# Shaping an antibody interface against a BldC family regulator

The target is a BldC family transcriptional regulator from Micrococcales. The site addressed by this antibody Fv is mostly helical, with adjoining loops, and mixes acidic, basic and nonpolar side chains.

Target sequence: MPQTPHPQLLTSGEVAEIFRVNPRTVRRWAEAGTLSSIRTVGGHFRYDRLEVENLLEGGREEQDPGA

Starting heavy and light variable domains: VH: EVQLQQSGPELVRPGASMKISCKASGYTFTSYVMNWVKQSHGKNLEWIGLIRPFYGTTSYNQKFKGKATLTVDKSSSTAYMELLSLTSEDSAVYYCARRRLYGGAVVFGDYWGQGTTLTVSS VL: QAVVTQESALTTSPGETVTLTCRSSTGAITDDHNANWVQEKPDHLFTGLIGGTSVRVPGVPARFSGSLIGDKAALTITGAQTEDEAIYFCALLYNNLAVFGGGTKLTVL

Predicted starting complex, target first:
Amino acid sequence: MPQTPHPQLLTSGEVAEIFRVNPRTVRRWAEAGTLSSIRTVGGHFRYDRLEVENLLEGGREEQDPGA
Amino acid sequence: EVQLQQSGPELVRPGASMKISCKASGYTFTSYVMNWVKQSHGKNLEWIGLIRPFYGTTSYNQKFKGKATLTVDKSSSTAYMELLSLTSEDSAVYYCARRRLYGGAVVFGDYWGQGTTLTVSS
Amino acid sequence: QAVVTQESALTTSPGETVTLTCRSSTGAITDDHNANWVQEKPDHLFTGLIGGTSVRVPGVPARFSGSLIGDKAALTITGAQTEDEAIYFCALLYNNLAVFGGGTKLTVL
Repeated sequence: MPQTPHPQLLTSGEVAEIFRVNPRTVRRWAEAGTLSSIRTVGGHFRYDRLEVENLLEGGREEQDPGA
Repeated sequence: EVQLQQSGPELVRPGASMKISCKASGYTFTSYVMNWVKQSHGKNLEWIGLIRPFYGTTSYNQKFKGKATLTVDKSSSTAYMELLSLTSEDSAVYYCARRRLYGGAVVFGDYWGQGTTLTVSS
Repeated sequence: QAVVTQESALTTSPGETVTLTCRSSTGAITDDHNANWVQEKPDHLFTGLIGGTSVRVPGVPARFSGSLIGDKAALTITGAQTEDEAIYFCALLYNNLAVFGGGTKLTVL
């Protein structure tokens, strides 16, 4: 149940552009359960923008500490 | 420093329920998926399920549907697993493990909790 | 569900190269299976080594590498060390499941 009325859904291609990976990598993430996916009537997968952006923030936090 | 601190060992009677906690520190809790794993007899690992803390959505191994319930408390950065209707088959060590994306790769658990031993005795 | 099979035990010596394998009952393992390798040392000390078939987790020594060899996922330890004595699990992550192998006990004598 969303707290805000703006379910912006992204395609695999759009997610791939945000993370700078190819779309096949996004599918692997979805198949592994890393992202919730929403199936359209046509059988295509969509991803919640806020969840995707939250995962990106996690990636930005990880610094390479030199170890 | 990333840490996952689990609650201590438990001895419970058959038929009871119990809840294991996994307190995360050293990172943004809501940005990482949390896995839960059962280790039986000090060897076999089984994936129980995962929780995505941002919305609290879950995915379960079918074997553990109805046995395990995964939740989070975002304000305390703590993941929980409740085990229901305990039997001797539930005696095991249980782990939380932080999932990570690195270089496009899915890492099942770059950090693991220390484990919670559950003993179910009559 | 798939059964994921590993060697039950392997023995090596310090300085040697050893390869552990991981096979799925459902067919060839590919990059779409997101193969992972996890190390268990005594007293339940678990460490993630490899994800996405071949990507080393930061901080993992370079002697550990992951690959696909034929139909199997593989973990290779090039120049094994005594502290590498441990149990190694593979896990396949696909179809919204994670499936572990039975683990390989590696002895380094």

All structures here are computed, and the effect of each mutation is inferred from the predicted interface rather than measured. Binder residues are labelled heavy or light and numbered sequentially along each chain. Each trial is built on and compared with the best design so far, initially the starting design.

## CDR-H1, CDR-H2 and the helix around target Asn54

Heavy Phe54 to Tyr leaves predicted affinity severely compromised. In CDR-H2, the phenyl ring rests against target Leu50, Glu51 and Asn54, whereas the tyrosine variant has no reliable placement on the target. The added hydroxyl may be hard to accommodate there, and Phe stays.

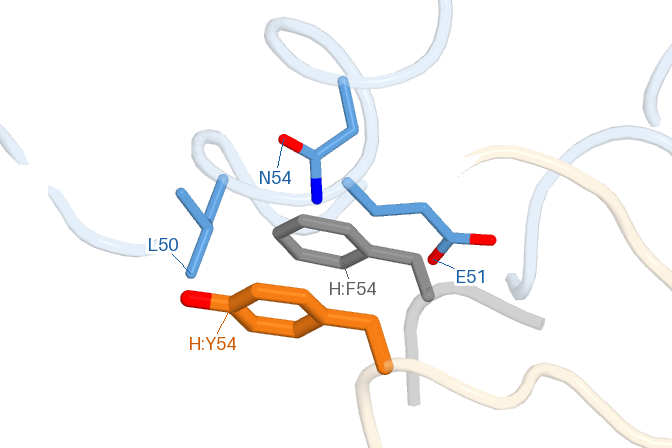
Heavy Phe54 to Tyr beside target Leu50, Glu51 and Asn54, with the old side chain gray, the new one orange and target residues blue. Here and below, any dashes link polar atoms that lie close in one sampled model; a bond that most other predictions lack is treated as absent in the text.

Predicted binding after heavy Thr30 to Ile remains comparable. This CDR-H1 threonine only grazes target Asn54, while isoleucine hydrogen-bonds to it through the binder's backbone. That bond needs no particular side chain and brings no evident benefit, so the mutation is not kept.

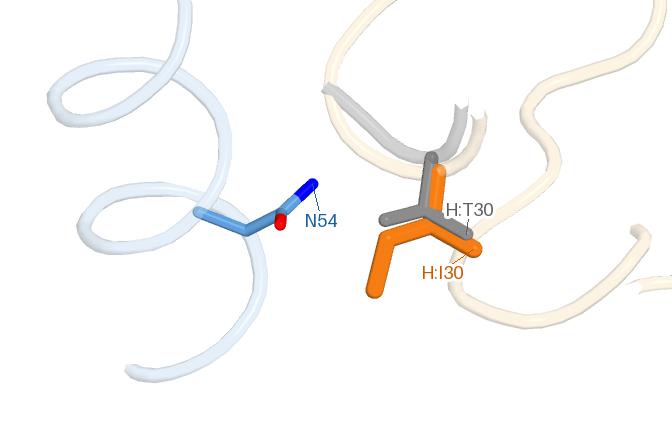
Heavy Thr30 to Ile beside target Asn54.

Introduced into this binder, heavy Phe54 to Met is a large setback for predicted binding. Methionine is hydrophobic but flexible, and probably cannot reproduce the flat face that the ring offers target Leu50, Glu51 and Asn54. The modelled complex becomes uncertain, and Phe is retained.

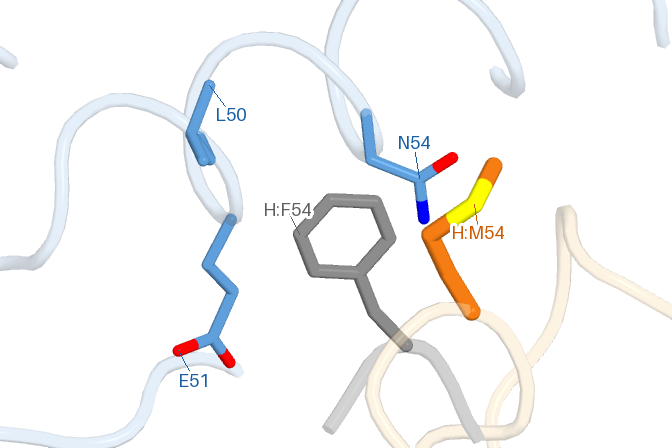
Heavy Phe54 to Met with target Leu50, Glu51 and Asn54.

## Around target Trp29, Ser36 and the basic patch

For heavy Gly104 to Tyr, computed affinity falls sharply. The backbone of this CDR-H3 glycine hydrogen-bonds to target Trp29, and no dependable arrangement emerges with tyrosine. Glycine permits tight turns and close approaches that a bulky ring may prevent, and it stays in the design.

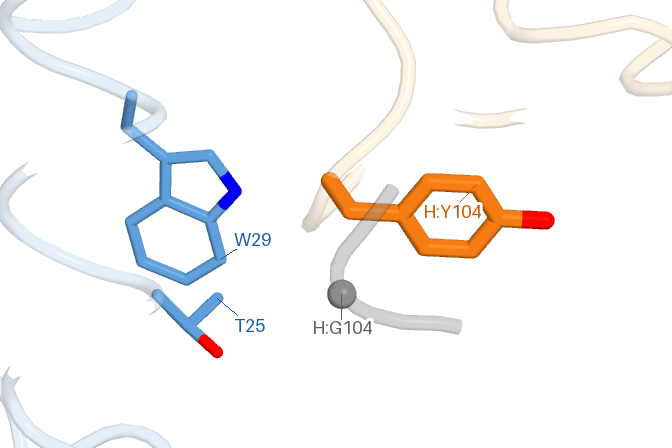
Heavy Gly104 to Tyr near target Thr25 and Trp29.

Modelled binding after heavy Thr57 to Tyr deteriorates greatly, and the mutation is dropped. The CDR-H2 threonine just brushes target Ser36, and the variant cannot be placed with confidence. So light a contact does not explain the loss, although the ring may simply lack room.

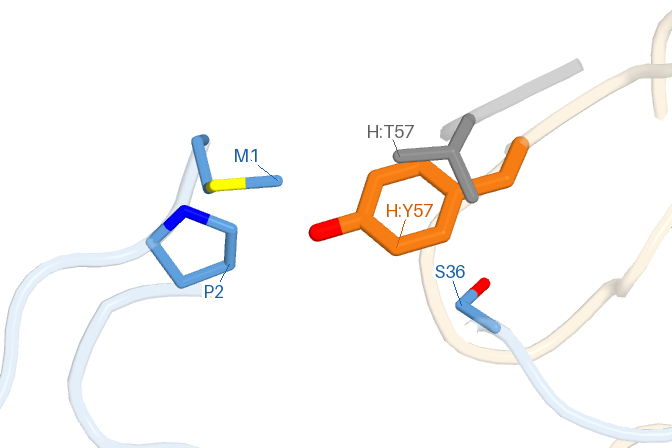
Heavy Thr57 to Tyr with target Met1, Pro2 and Ser36.

In CDR-L1, light Asp32 to Glu is a setback for predicted binding. Both acids form salt bridges with target Arg24 and Arg28. Glutamate also lies against those arginines, and heavy Arg52 gains contact with target Ser36. Added contacts need not help: the longer, more flexible acid may cost more to hold in place. Asp stays.

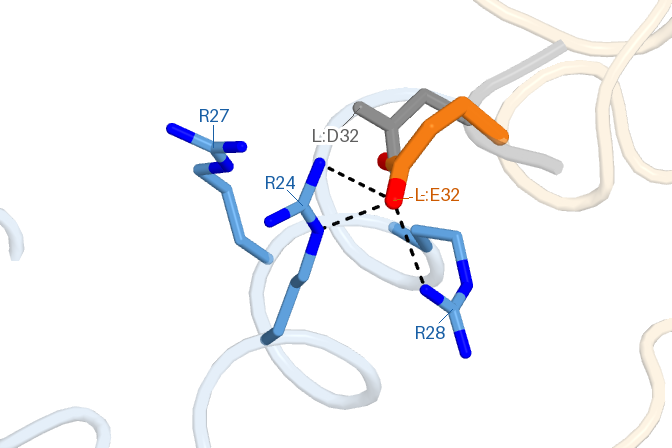
Light Asp32 to Glu facing target Arg24, Arg27 and Arg28.

## From CDR-H2 to the CDR-H1 edge

With heavy Phe54 to Thr, expected affinity is badly compromised and the mutation is discarded. The short, branched side chain probably cannot cover target Leu50, Glu51 and Asn54 as the ring does, and the prediction settles on no clear complex.

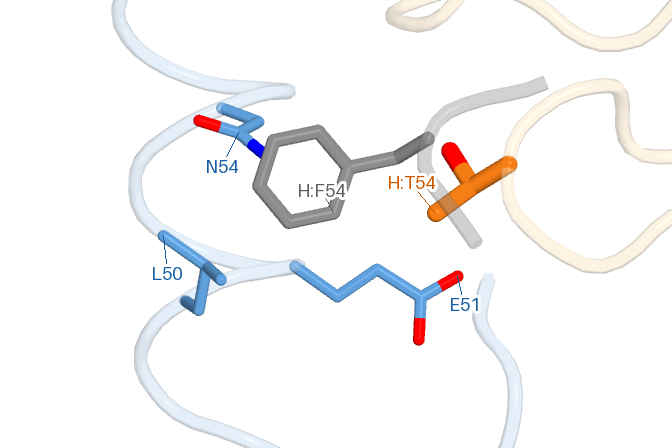
Heavy Phe54 to Thr next to target Leu50, Glu51 and Asn54.

Predicted binding after heavy Arg52 to Leu deteriorates steeply. The CDR-H2 arginine donates a hydrogen bond to the backbone of target Gly33, which a leucine side chain cannot do. That loss may be why the binder's position becomes uncertain, and Arg is kept.

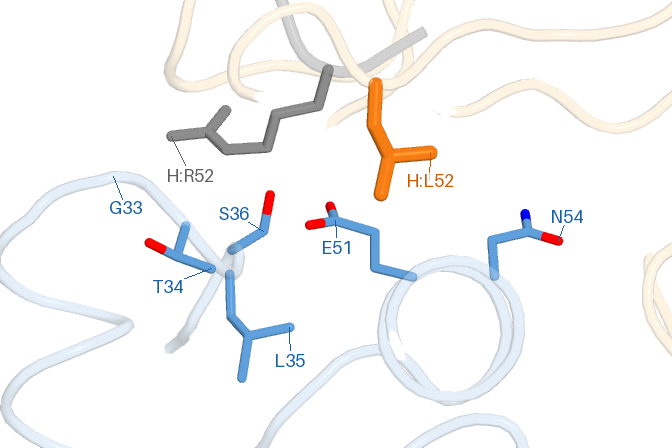
Heavy Arg52 to Leu with target Gly33 through Ser36, Glu51 and Asn54.

Placed in CDR-H1, heavy Thr28 to Asn is a neutral change for modelled binding. Threonine hydrogen-bonds to target Glu61 through both backbone and side chain, while asparagine only skims target Asn54 and Glu61. Meanwhile, heavy Arg52 settles against target Ser36 and heavy Tyr55 against target Glu51. Either these contacts compensate or the lost bonds matter little, and the mutation is not carried forward.

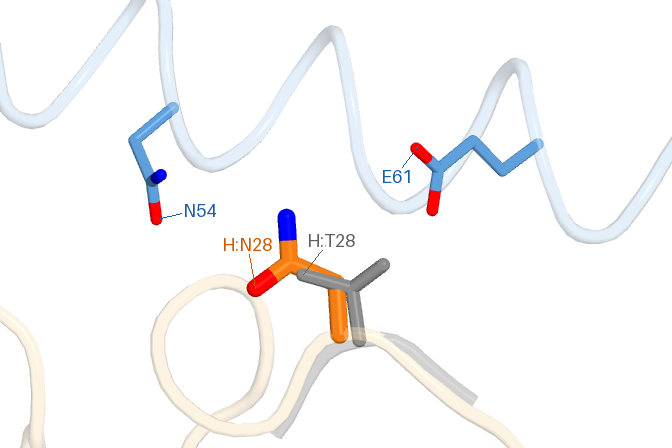
Heavy Thr28 to Asn near target Asn54 and Glu61.

## Backbone contacts at target Glu31, Gly33 and Asn54

Light Asn95 to Asp leaves computed affinity far lower, so Asn stays. This CDR-L3 residue uses its backbone to hydrogen-bond with both the backbone and side chain of target Glu31. Aspartate has nearly the same shape but yields no trustworthy complex, plausibly because its charge repels the glutamate.

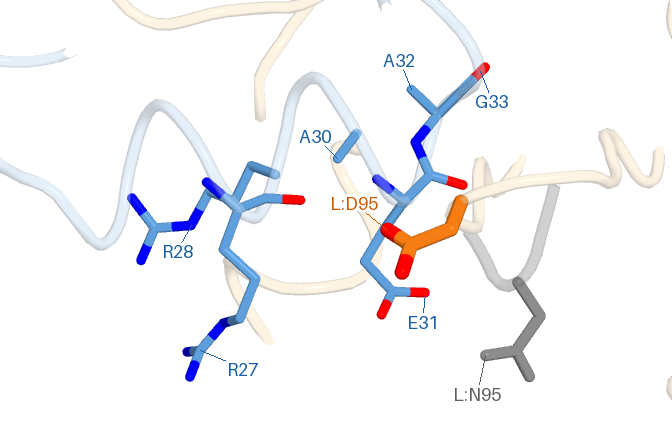
Light Asn95 to Asp, laid onto the earlier design's pose, with target Arg27, Arg28 and Ala30 through Gly33.

After heavy Arg52 to Ser, binding is predicted to deteriorate greatly, and the mutation is set aside. Serine can donate a hydrogen bond, yet like leucine it leaves the placement unresolved. Together, the two trials suggest that engaging the backbone of target Gly33 takes reach as well as polarity.

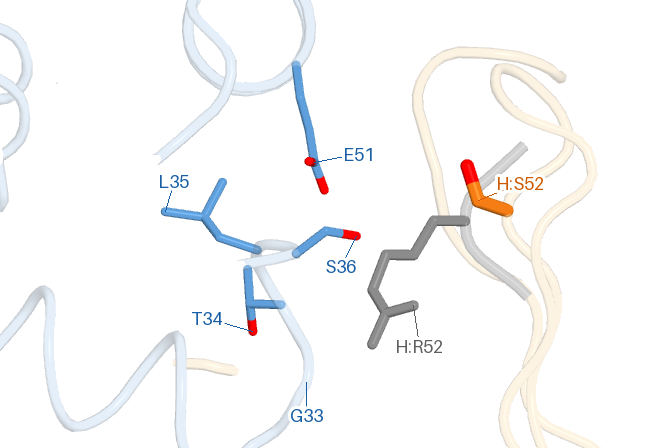
Heavy Arg52 to Ser with target Gly33 through Ser36 and Glu51.

Introduced into CDR-H1, heavy Ser31 to Asp is a major setback for expected binding. Serine hydrogen-bonds to the backbone of target Asn54, while the variant finds no convincing fit. Aspartate removes a donor and brings negative charge toward an acidic helix, and either could be responsible. Ser remains.

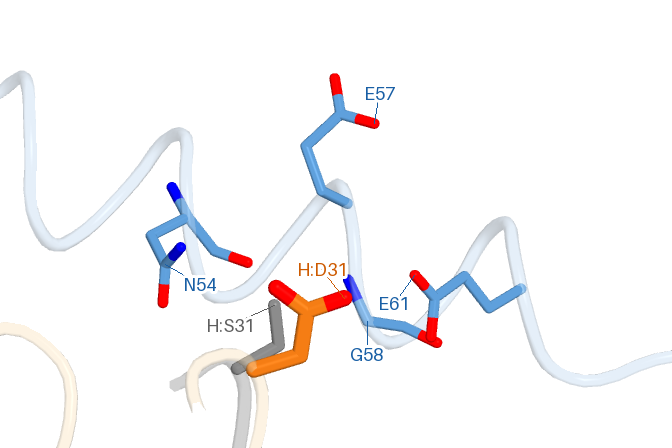
Heavy Ser31 to Asp, laid onto the earlier design's pose, with target Asn54, Glu57, Gly58 and Glu61.

## The CDR-H2 tip near target Asp48 and Leu50

For heavy Phe54 to Asp, predicted affinity is severely compromised. A carboxylate replaces the ring beside target Leu50 and Glu51, and the complex becomes ill-defined. With Tyr, Met, Thr and Asp all faring poorly, this spot appears to want a nonpolar aromatic ring, and Phe stays.

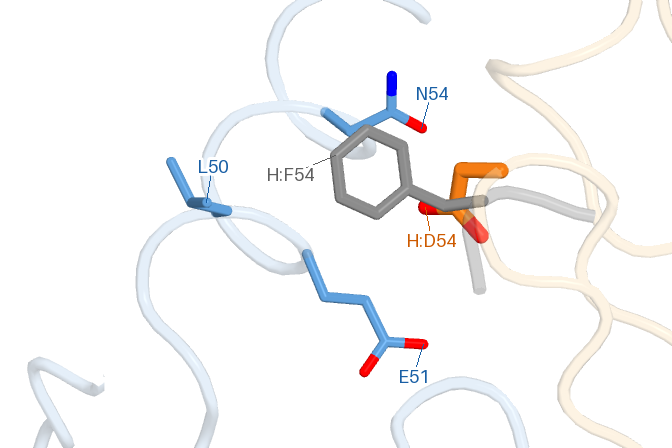
Heavy Phe54 to Asp, laid onto the earlier design's pose, with target Leu50, Glu51 and Asn54.

Modelled binding after heavy Tyr55 to Phe deteriorates sharply, and the mutation is rejected. Tyrosine leans on target Asp48 and hydrogen-bonds to it. Removing only the hydroxyl leaves no reliable binding arrangement, which suggests that this aspartate needs a polar partner.

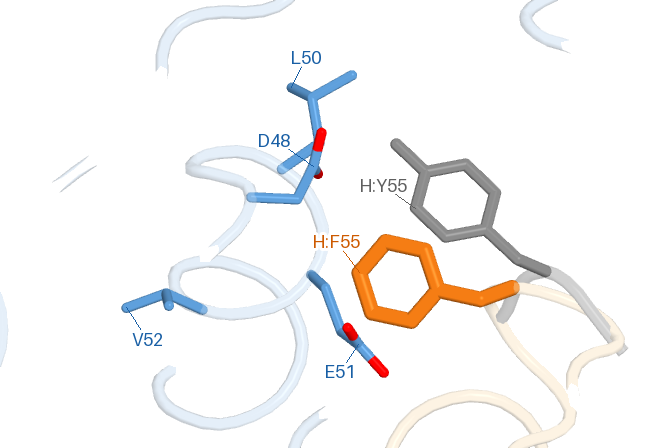
Heavy Tyr55 to Phe, laid onto the earlier design's pose, with target Asp48, Leu50, Glu51 and Val52.

At the same position, heavy Tyr55 to Arg is an improvement for predicted binding. A salt bridge to target Asp48 replaces the tyrosine's contacts, and a charged donor probably suits this acidic patch better than a neutral one. Elsewhere, heavy Arg52 gains contact with target Ser36, while heavy Asp110 comes near the like charge of target Glu62, a possible cost. This variant becomes the best design so far.

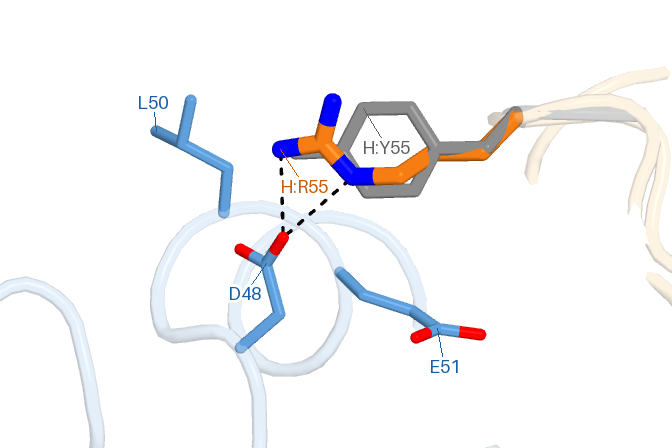
Heavy Tyr55 to Arg facing target Asp48, Leu50 and Glu51.

## CDR-H3 near target Glu62 and Ala32

With heavy Tyr102 to Phe, computed affinity is improved. Tyrosine makes no consistent target contact, and phenylalanine only grazes target Glu62. The benefit may be indirect: heavy Leu101 now meets target Phe19, heavy Arg100 hydrogen-bonds to the backbone of target Gly58, and heavy Tyr32 rests on target Glu61, although heavy Thr28 loses its backbone bond to that glutamate. The mutation joins heavy Arg55 in the best design so far.

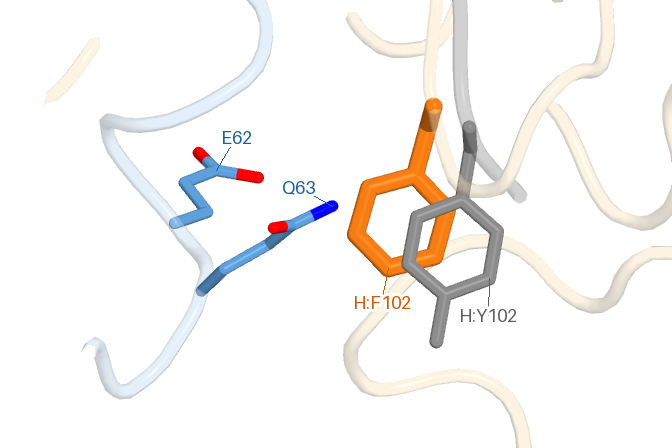
Heavy Tyr102 to Phe near target Glu62 and Gln63.

Predicted binding after heavy Arg99 to Gln improves, and the mutation is kept. Glutamine preserves the hydrogen bond to the backbone of target Ala32 but gives up arginine's bond and packing with target Thr34. Heavy Arg52 gains contact with target Leu35, while heavy Tyr32 loses its packing against target Gly58 and Glu61 and its bond to the latter. These contacts do not clearly explain the gain, though a smaller, neutral donor may sit more easily against this uncharged stretch.

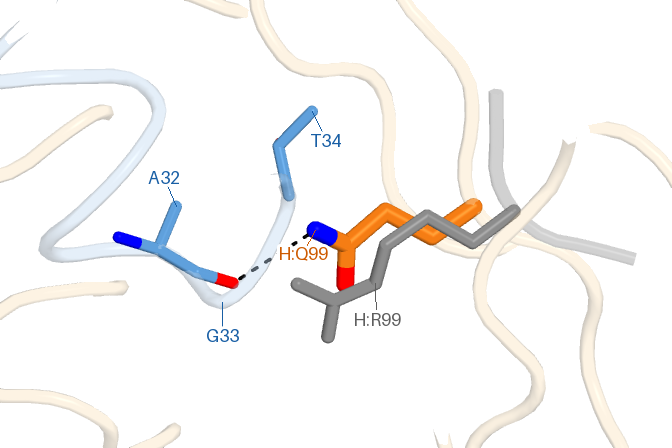
Heavy Arg99 to Gln beside target Ala32, Gly33 and Thr34.

## The whole interface

The best design overall carries heavy Tyr55 to Arg, Tyr102 to Phe and Arg99 to Gln. It is predicted to bind far better than the starting design, with a confidently modelled interface.

Final sequences: VH: EVQLQQSGPELVRPGASMKISCKASGYTFTSYVMNWVKQSHGKNLEWIGLIRPFRGTTSYNQKFKGKATLTVDKSSSTAYMELLSLTSEDSAVYYCARQRLFGGAVVFGDYWGQGTTLTVSS VL: QAVVTQESALTTSPGETVTLTCRSSTGAITDDHNANWVQEKPDHLFTGLIGGTSVRVPGVPARFSGSLIGDKAALTITGAQTEDEAIYFCALLYNNLAVFGGGTKLTVL

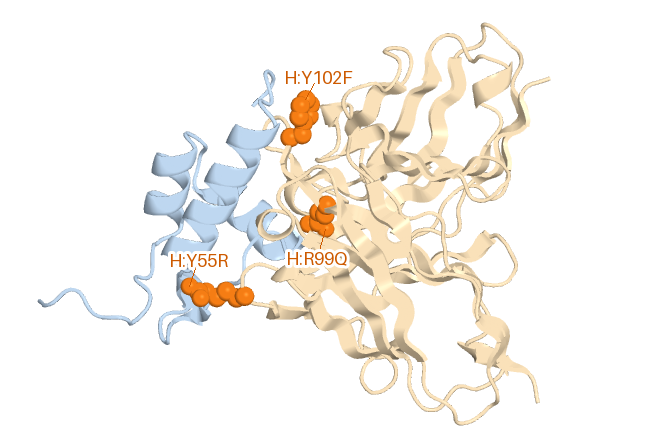
The whole final complex, with the target pale blue, the binder pale orange and side chains that differ from the start as orange spheres.

The predictions favor a CDR-H2 with Phe at heavy 54 against target Leu50, Glu51 and Asn54, a long donor at heavy 52 reaching target Gly33, and a donor, preferably Arg, at heavy 55 for target Asp48. In CDR-H3 they prefer neutral Gln at heavy 99, Phe at heavy 102 and Gly at heavy 104. The target's Arg24 and Arg28 are better served by Asp than Glu at light 32. Heavy Leu101 and Val106 cover target Trp29, and heavy Arg98 and Arg100 pair with target Glu62 and Asp64, though no trial tests those binder positions.

Heavy 28 and 30 tolerate the substitutions tried. The predictions disfavor bulky rings at heavy 57 and 104, the loss of a donor at heavy 52 or 55, and new negative charge at heavy 31, heavy 54 or light 95, where the target already presents acids of its own.